Recognition of a Cardinium virulence-associated E family protein by a minibinder

A surface that mixes hydrophobic side chains with charged ones asks two things of a partner: to shield the first from water, and to leave the second either solvated or paired. The site considered here, on a virulence-associated E family protein from an unclassified Candidatus Cardinium, posed that problem for an 85-residue minibinder.

Target sequence, possibly one domain of the protein: MIMLVEKRPVVETEQKLVVDQGVNKEKTIKTKEMILQRTNQVSLISHLVSGFDPVNVEGNYQSKSSSRVSIYFGKVSKKWKFKCHQTDQEGDVFALWGYCYGLDYPTQLNDILEHMNRKLSLGL

Starting binder: QNYLRRLRRKKRRQQREQQNKQNPNAGKEYFQDLLQFIQNGGGNGPAGDDPYYDDLDYYPDYDYTPTAAEKAALAAALAARLAAA

All structures and outcomes described here were computed, and none was confirmed by experiment. Each variant was made from and compared with the parent, meaning the best design up to that point, and its mutations were carried forward only where stated. Mutated residues always belong to the binder.

Y59L replaced a loop tyrosine that lay against the target's Ser70, Tyr72 and His85. Given this mutation, the variant was expected to fall far short of the parent in binding. No reliable bound arrangement emerged. Leucine probably could not reproduce the broad, flat face that tyrosine offered to the target's rings.

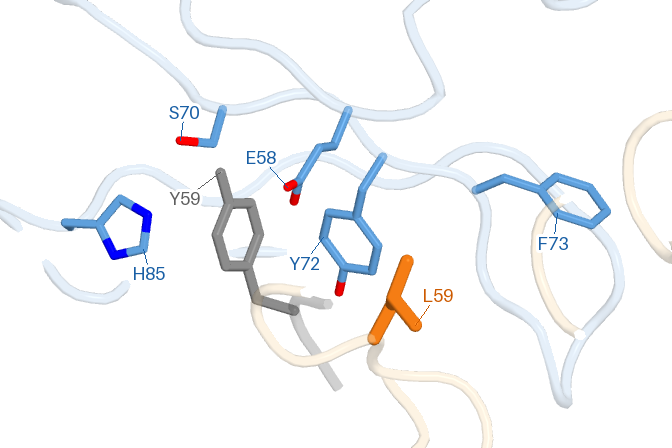
Y59L laid onto the parent's pose near target Ser70, Tyr72 and His85, with the old side chain gray, the new one orange and target residues blue. These views use one predicted model apiece and draw its polar contacts as dashes; the text goes by what most predictions agree on, which may be fewer bonds.

F37Y+K71L altered Phe37 in helix 2, which rested on target Phe73 and Lys78, and Lys71 in helix 3, which grazed target Val55. Against the parent, the variant lost heavily on predicted affinity and could not be placed with confidence. Burying a new hydroxyl may have been costly, although the two mutations were not separated.

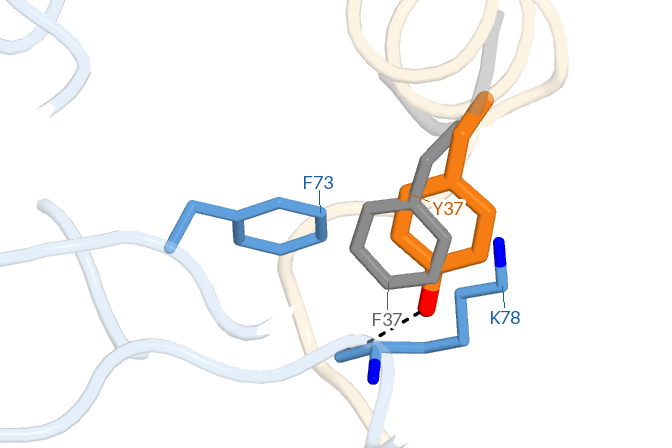
F37Y beside target Phe73 and Lys78.

L74P changed a helix 3 leucine in contact with target Val55. The variant was predicted to associate more readily than the parent, and took its place. Proline kept the Val55 contact, while the binder's Gly43 moved its backbone hydrogen bond from target Gln41 to Trp80, and its Pro46 bonded to Gln41. Proline restricts the backbone and may have adjusted how the binder settled, but the local contact did not explain the gain.

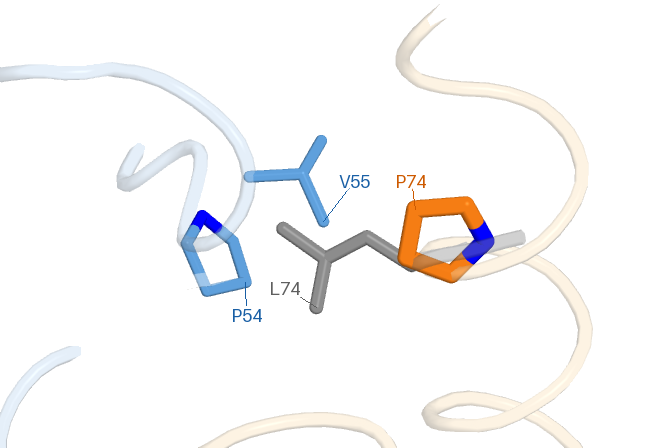
L74P beside target Pro54 and Val55.

Y64W enlarged a loop tyrosine that only brushed target Val57. The prediction was a roughly neutral change, and the parent was retained. Tryptophan made equally little contact, although binder Leu82 now met target Val42. The position seemed too peripheral for a larger ring to matter.

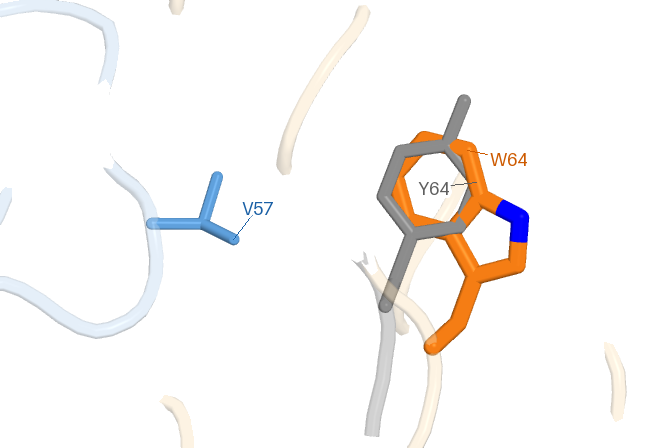
Y64W near target Val57.

L34M+R81A changed Leu34 in helix 2, which touched target Val55, Phe73 and Trp80, and Arg81 in helix 3, which had no lasting partner. Carrying both, the binder was improved in modelled binding and became the parent. Met34 kept those contacts and added target Pro54, while Ala81 met target Val42 and hydrogen-bonded through its backbone to Asn40 and Ser43. Flexible methionine may have fitted the hydrophobic patch better, or small alanine may have let helix 3 approach more closely.

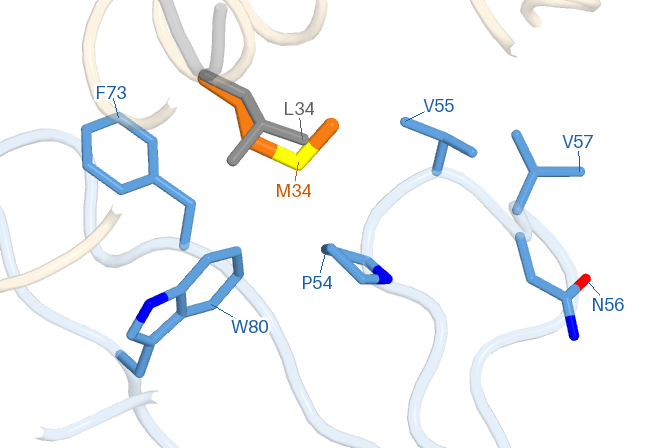
L34M among target Pro54, Val55, Phe73 and Trp80.

A47S+D57E altered two loop residues. Ala47 lay against target Lys32 and Glu33. Asp57 hydrogen-bonded to the target backbone at Lys75, Val76 and Ser77 and to the Ser77 side chain, and formed a salt bridge with Lys81. The variant was expected to bind far less well than the parent, and its position on the target was uncertain. Glutamate preserved the charge, but its extra methylene plausibly pushed the carboxylate out of register; the serine may also have contributed.

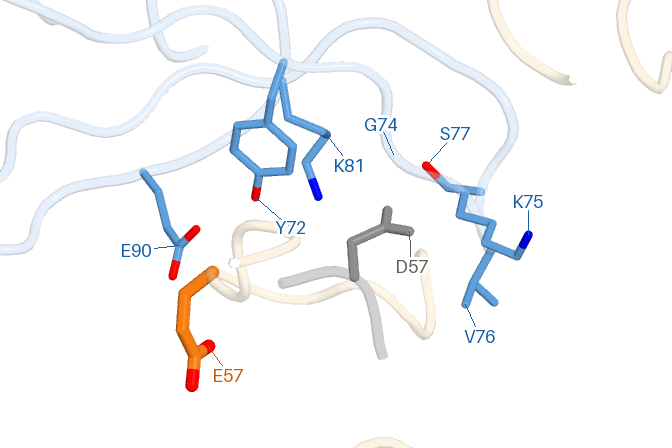
D57E laid onto the parent's pose near target Lys75, Val76, Ser77 and Lys81.

R16M+L56D changed Arg16 in helix 1, which scarcely reached target Val76, and the loop residue Leu56, which leaned on it. The variant won on predicted affinity and became the parent. Both new side chains met Val76 much as the old ones had, while binder Asp55 gained a salt bridge to target Lys79 and binder Ala85 reached target Thr39. Each mutation made the binder more negative, which may have suited this lysine-rich region.

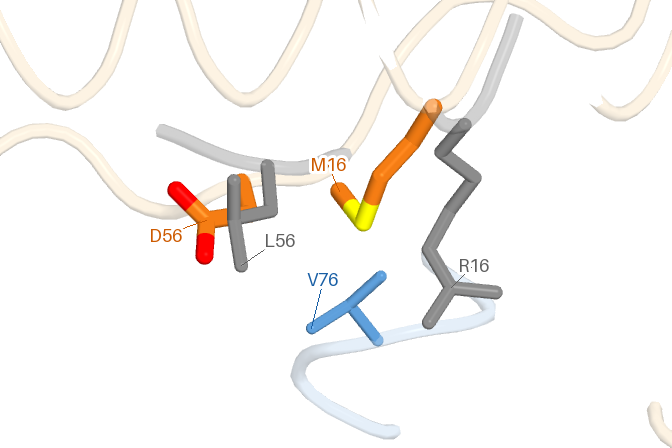
R16M+L56D around target Val76.

A47L enlarged the loop alanine that sat against target Lys32 and Glu33. In the computed comparison, this variant associated far less readily than the parent. Leucine met target Lys79 instead, and the binder's Gly43, Asn44 and Gly45 lost their former hydrogen bonds to target Trp80 and Gln41, with Gly43 switching to Gln41. The added bulk apparently displaced the loop.

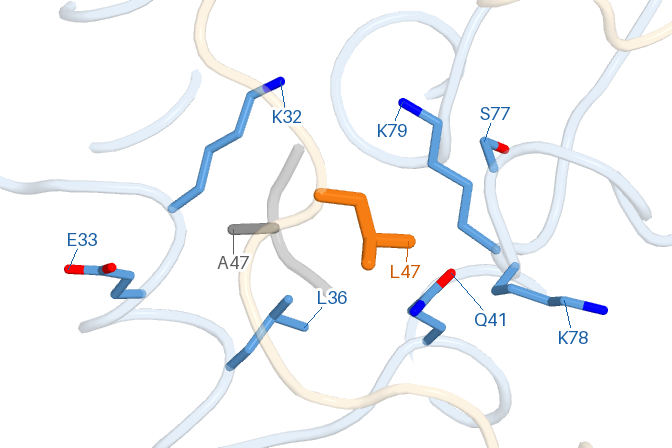
A47L with target Lys32, Glu33, Gln41 and Lys79.

F37W+D56I replaced Phe37, by then nestled among target Phe73, Lys78, Lys79 and Trp80, and Asp56, which adjoined target Val76. The prediction was a much worse binder. Trp37 did not retain the Lys79 contact, and the binder's Met34 and Ile38 came away from target Trp80, while Ile56 stayed on Val76. The larger ring may have levered helix 2 outward, and the lost negative charge could have added to the cost.

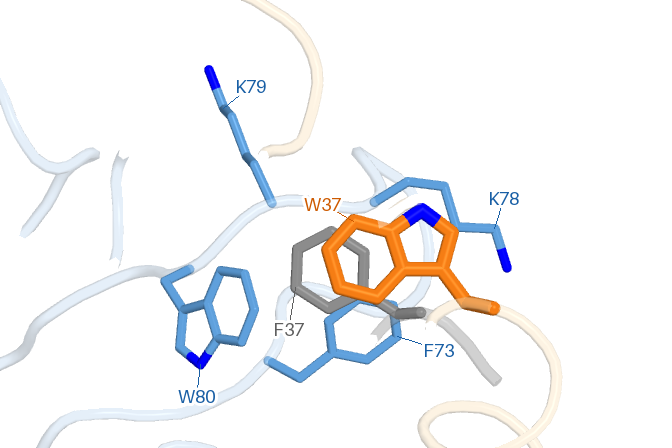
F37W among target Phe73, Lys78, Lys79 and Trp80.

A47L+L78F changed Ala47, next to target Lys32 and Glu33, together with Leu78 of helix 3, which covered target Val42 and Pro54. Carrying this pair, the binder was greatly impaired in predicted binding. Leu47 touched target Lys32, Leu36, Lys79 and Phe94, and Phe78 added target Phe52, but binder Gly43 and Asn44 again lost their bonds to target Trp80 and Gln41. Wider hydrophobic contact seemingly did not repay the disturbance of the loop.

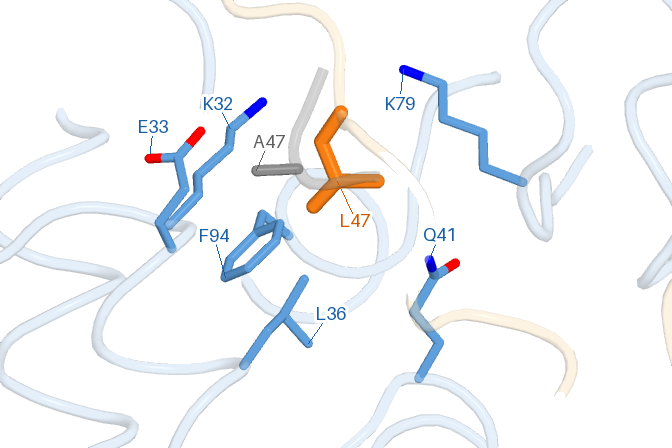
A47L with target Lys32, Leu36, Lys79 and Phe94.

D49Q+D50V removed two loop aspartates that made only glancing contact with target Lys32 and Tyr105, respectively. Given these mutations, binding was expected to fall far below the parent's. Gln49 skimmed target Glu33, Val50 found no stable partner, and the hydrogen bonds from binder Gly43 and Asn44 to target Trp80 and Gln41 disappeared. The aspartates may have acted through loop shape or longer-range attraction, since their direct contacts explained little.

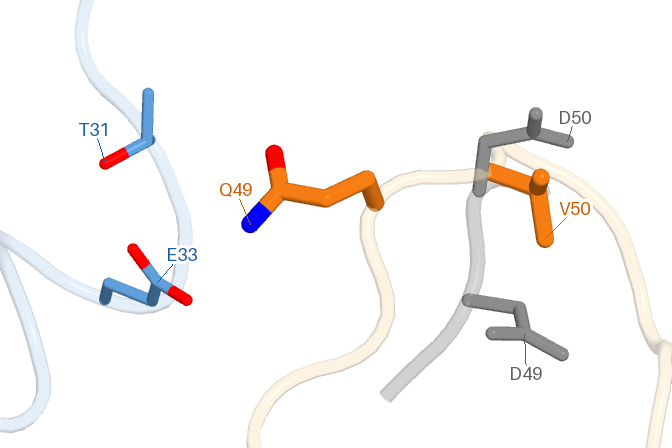
D49Q+D50V near target Thr31 and Glu33.

N20R+F37W altered Asn20 in helix 1, which made no persistent contact, and Phe37, seated on target Phe73, Lys78, Lys79 and Trp80. The variant lost to the parent by a wide margin in computed affinity. Arg20 stayed unengaged, Trp37 kept only Phe73 and Lys78, and the binder's Pro74, Ala81 and Ala85 lost contacts. Tryptophan had now fared poorly with different companions, which suggested, without isolating the effect, that it was too large.

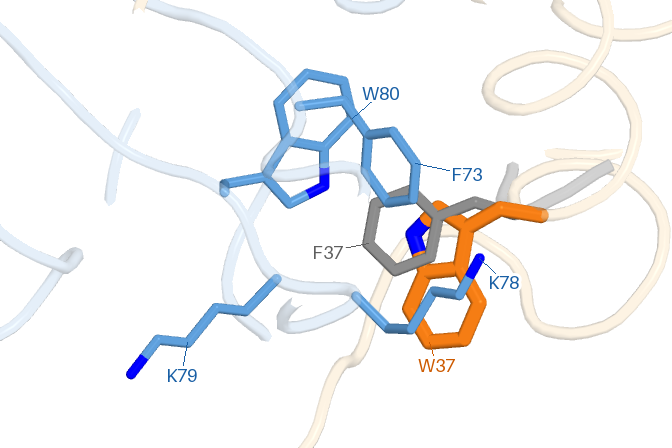
F37W with target Phe73, Lys78, Lys79 and Trp80.

F37V put a small, branched side chain in place of the same ring in that aromatic and lysine cluster. The variant was predicted to associate much less readily than the parent. Valine reached only target Phe73, and despite new polar contacts nearby, binder Arg13 lost its salt bridge to target Glu90. Together with the tyrosine and tryptophan variants, this pointed to a site closely matched to phenylalanine.

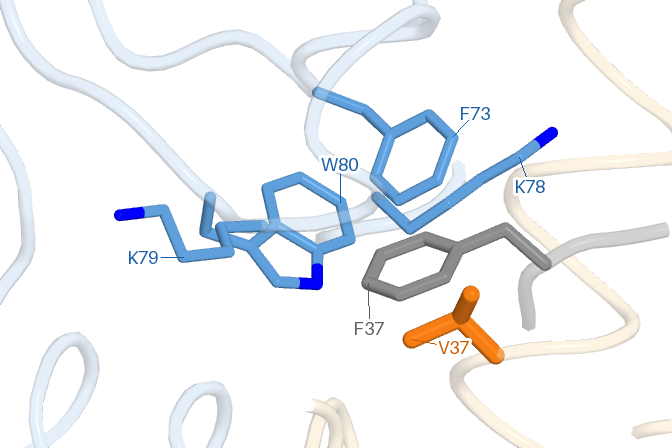
F37V with target Phe73, Lys78, Lys79 and Trp80.

P46W replaced a loop proline whose backbone hydrogen-bonded to target Gln41. The calculation indicated a far poorer binder. Tryptophan spread across target residues including Lys32, Leu36, Lys79 and Phe94, but the whole binder shifted, and its Phe37 left target Lys78 and Lys79. The new ring was probably accommodated at the expense of the existing fit, and proline's stiffness may also have been missed.

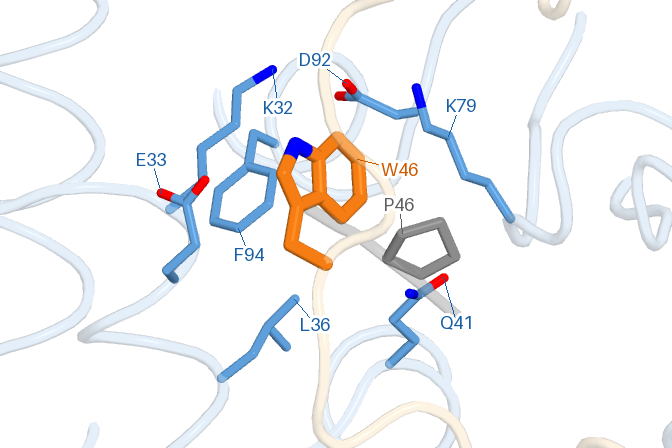
P46W among target Lys32, Leu36, Gln41, Lys79 and Phe94.

K71F changed the helix 3 lysine at the fringe of target Val55. Carrying it, the binder was impaired in modelled binding relative to the parent. Phenylalanine settled on target Val55 and Val57, while binder Phe31 moved from Val55 to Val57 and binder Met34 lost Val55 and Trp80. The ring appeared to compete with helix 2 for the same patch.

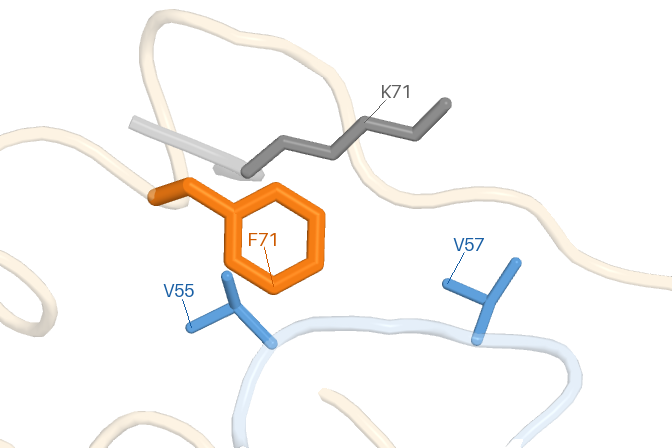
K71F beside target Val55 and Val57.

R13K+D57Q altered Arg13 in helix 1, paired with target Glu90, and Asp57, which engaged the target's Lys75 to Ser77 loop and Lys81. The variant was expected to trail the parent badly in binding, and no dependable complex was obtained. Glutamine is longer than aspartate and uncharged, so it probably served neither the hydrogen bonds nor the salt bridge well, though the share due to R13K remained unknown.

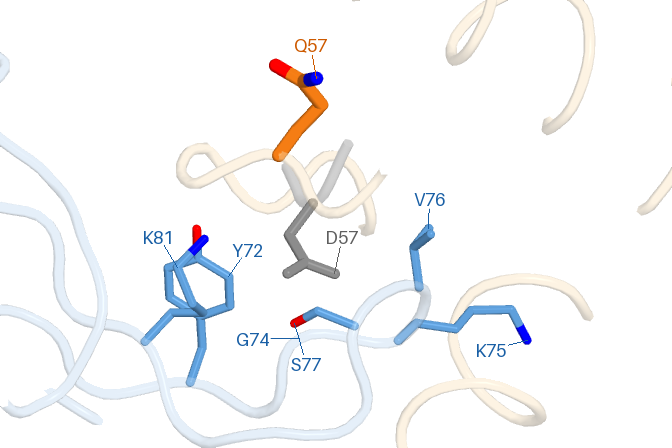
D57Q laid onto the parent's pose near target Lys75, Val76, Ser77 and Lys81.

Y30V removed a helix 2 tyrosine that both lay on target Phe73 and hydrogen-bonded to its backbone. Against the parent, the variant lost sharply on predicted affinity. Valine touched target Val57, Phe73 and Lys75 but offered no hydrogen bond, and binder Glu29 replaced Asp33 as the partner of Lys75. Tyrosine's ring and hydroxyl had probably helped hold the helix in register.

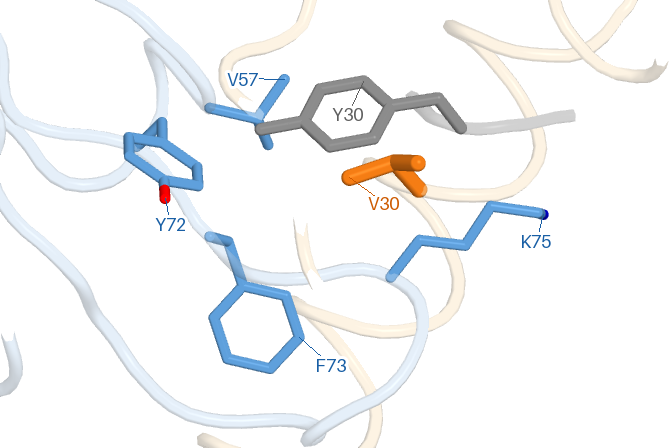
Y30V with target Val57, Phe73 and Lys75.

A47W+G48E changed Ala47, against target Lys32 and Glu33, and its loop neighbor Gly48, just within reach of target Lys32 and Lys79. The variant was modelled as associating less readily than the parent. Trp47 covered a broad patch including target Leu36 and Phe94, and the Glu48 backbone bonded to target Lys79, yet binder Gly43 and Asn44 lost their hydrogen bonds. Loop distortion was again a likely cause. The penalty was milder than with leucine, so bulk alone did not set its size; the new contacts or charge may have compensated in part.

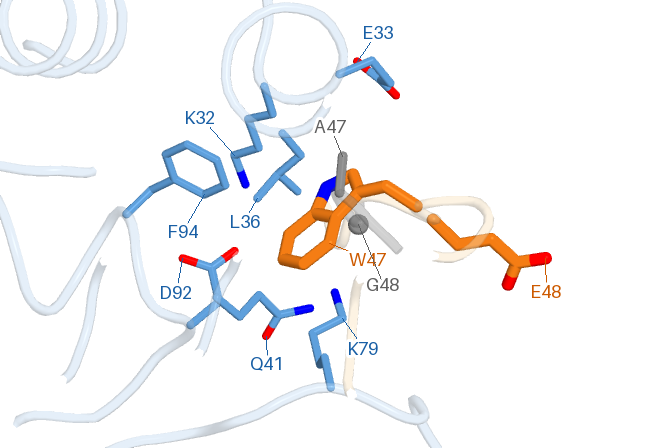
A47W+G48E with target Lys32, Glu33, Leu36, Lys79 and Phe94.

D57T+L78H replaced the aspartate held by the target's Lys75 to Ser77 loop and Lys81, and the leucine on target Val42 and Pro54. The prediction was a much weaker binder, with no well-defined placement. Threonine lacks the carboxylate, and histidine is comparatively polar for a hydrophobic patch, so either could have been responsible.

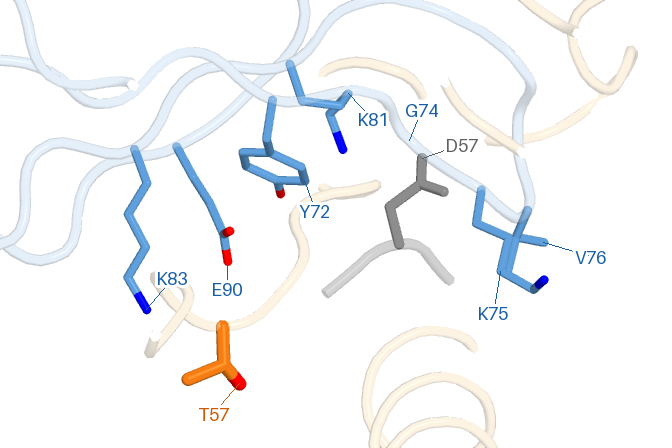
D57T laid onto the parent's pose near target Gly74, Lys75, Val76 and Lys81.

The best design overall carried R16M+L34M+L56D+L74P+R81A. Its interface was modelled with confidence, and it was predicted to bind far better than the starting design.

Its sequence: QNYLRRLRRKKRRQQMEQQNKQNPNAGKEYFQDMLQFIQNGGGNGPAGDDPYYDDDDYYPDYDYTPTAAEKAAPAAALAAALAAA

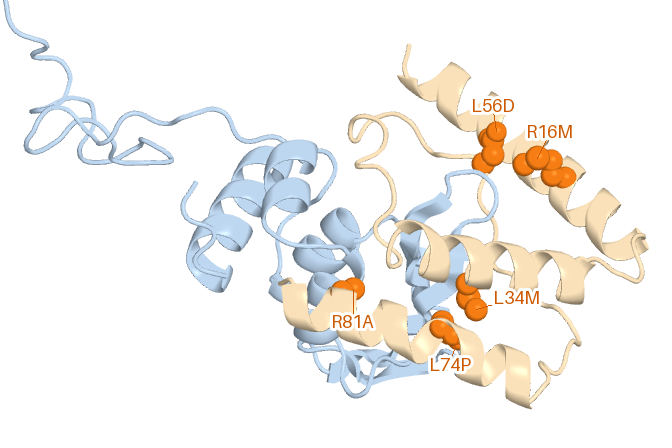
The whole final complex, with the target pale blue, the binder pale orange and the side chains that differ from the start as orange spheres.

Taken together, the predictions favored a binder that covered the target's Pro54, Val55, Phe73 and Trp80 with closely sized side chains from helix 2: tyrosine at 30, phenylalanine at 37 and a nonpolar residue such as methionine at 34. In helix 3, proline was preferred to leucine at 74, while Leu78 and Leu82 extended the cover to target Val42, beside a small residue at 81.

In the binder's long loop, they favored tyrosine at 59 against target Tyr72 and His85, and compact Pro46 and Ala47, which left the neighboring hydrogen bonds to target Gln41 and Trp80 intact. Aspartate appeared best suited to position 57, and acidic residues to 49, 50 and 56, although all of that evidence came from paired mutations. The changes to avoid were replacing the rings at 30, 37 and 59 with aliphatic side chains, stripping negative charge from the loop, and adding bulk at 37, 46, 47 or 71, where larger side chains came at the cost of contacts already in place.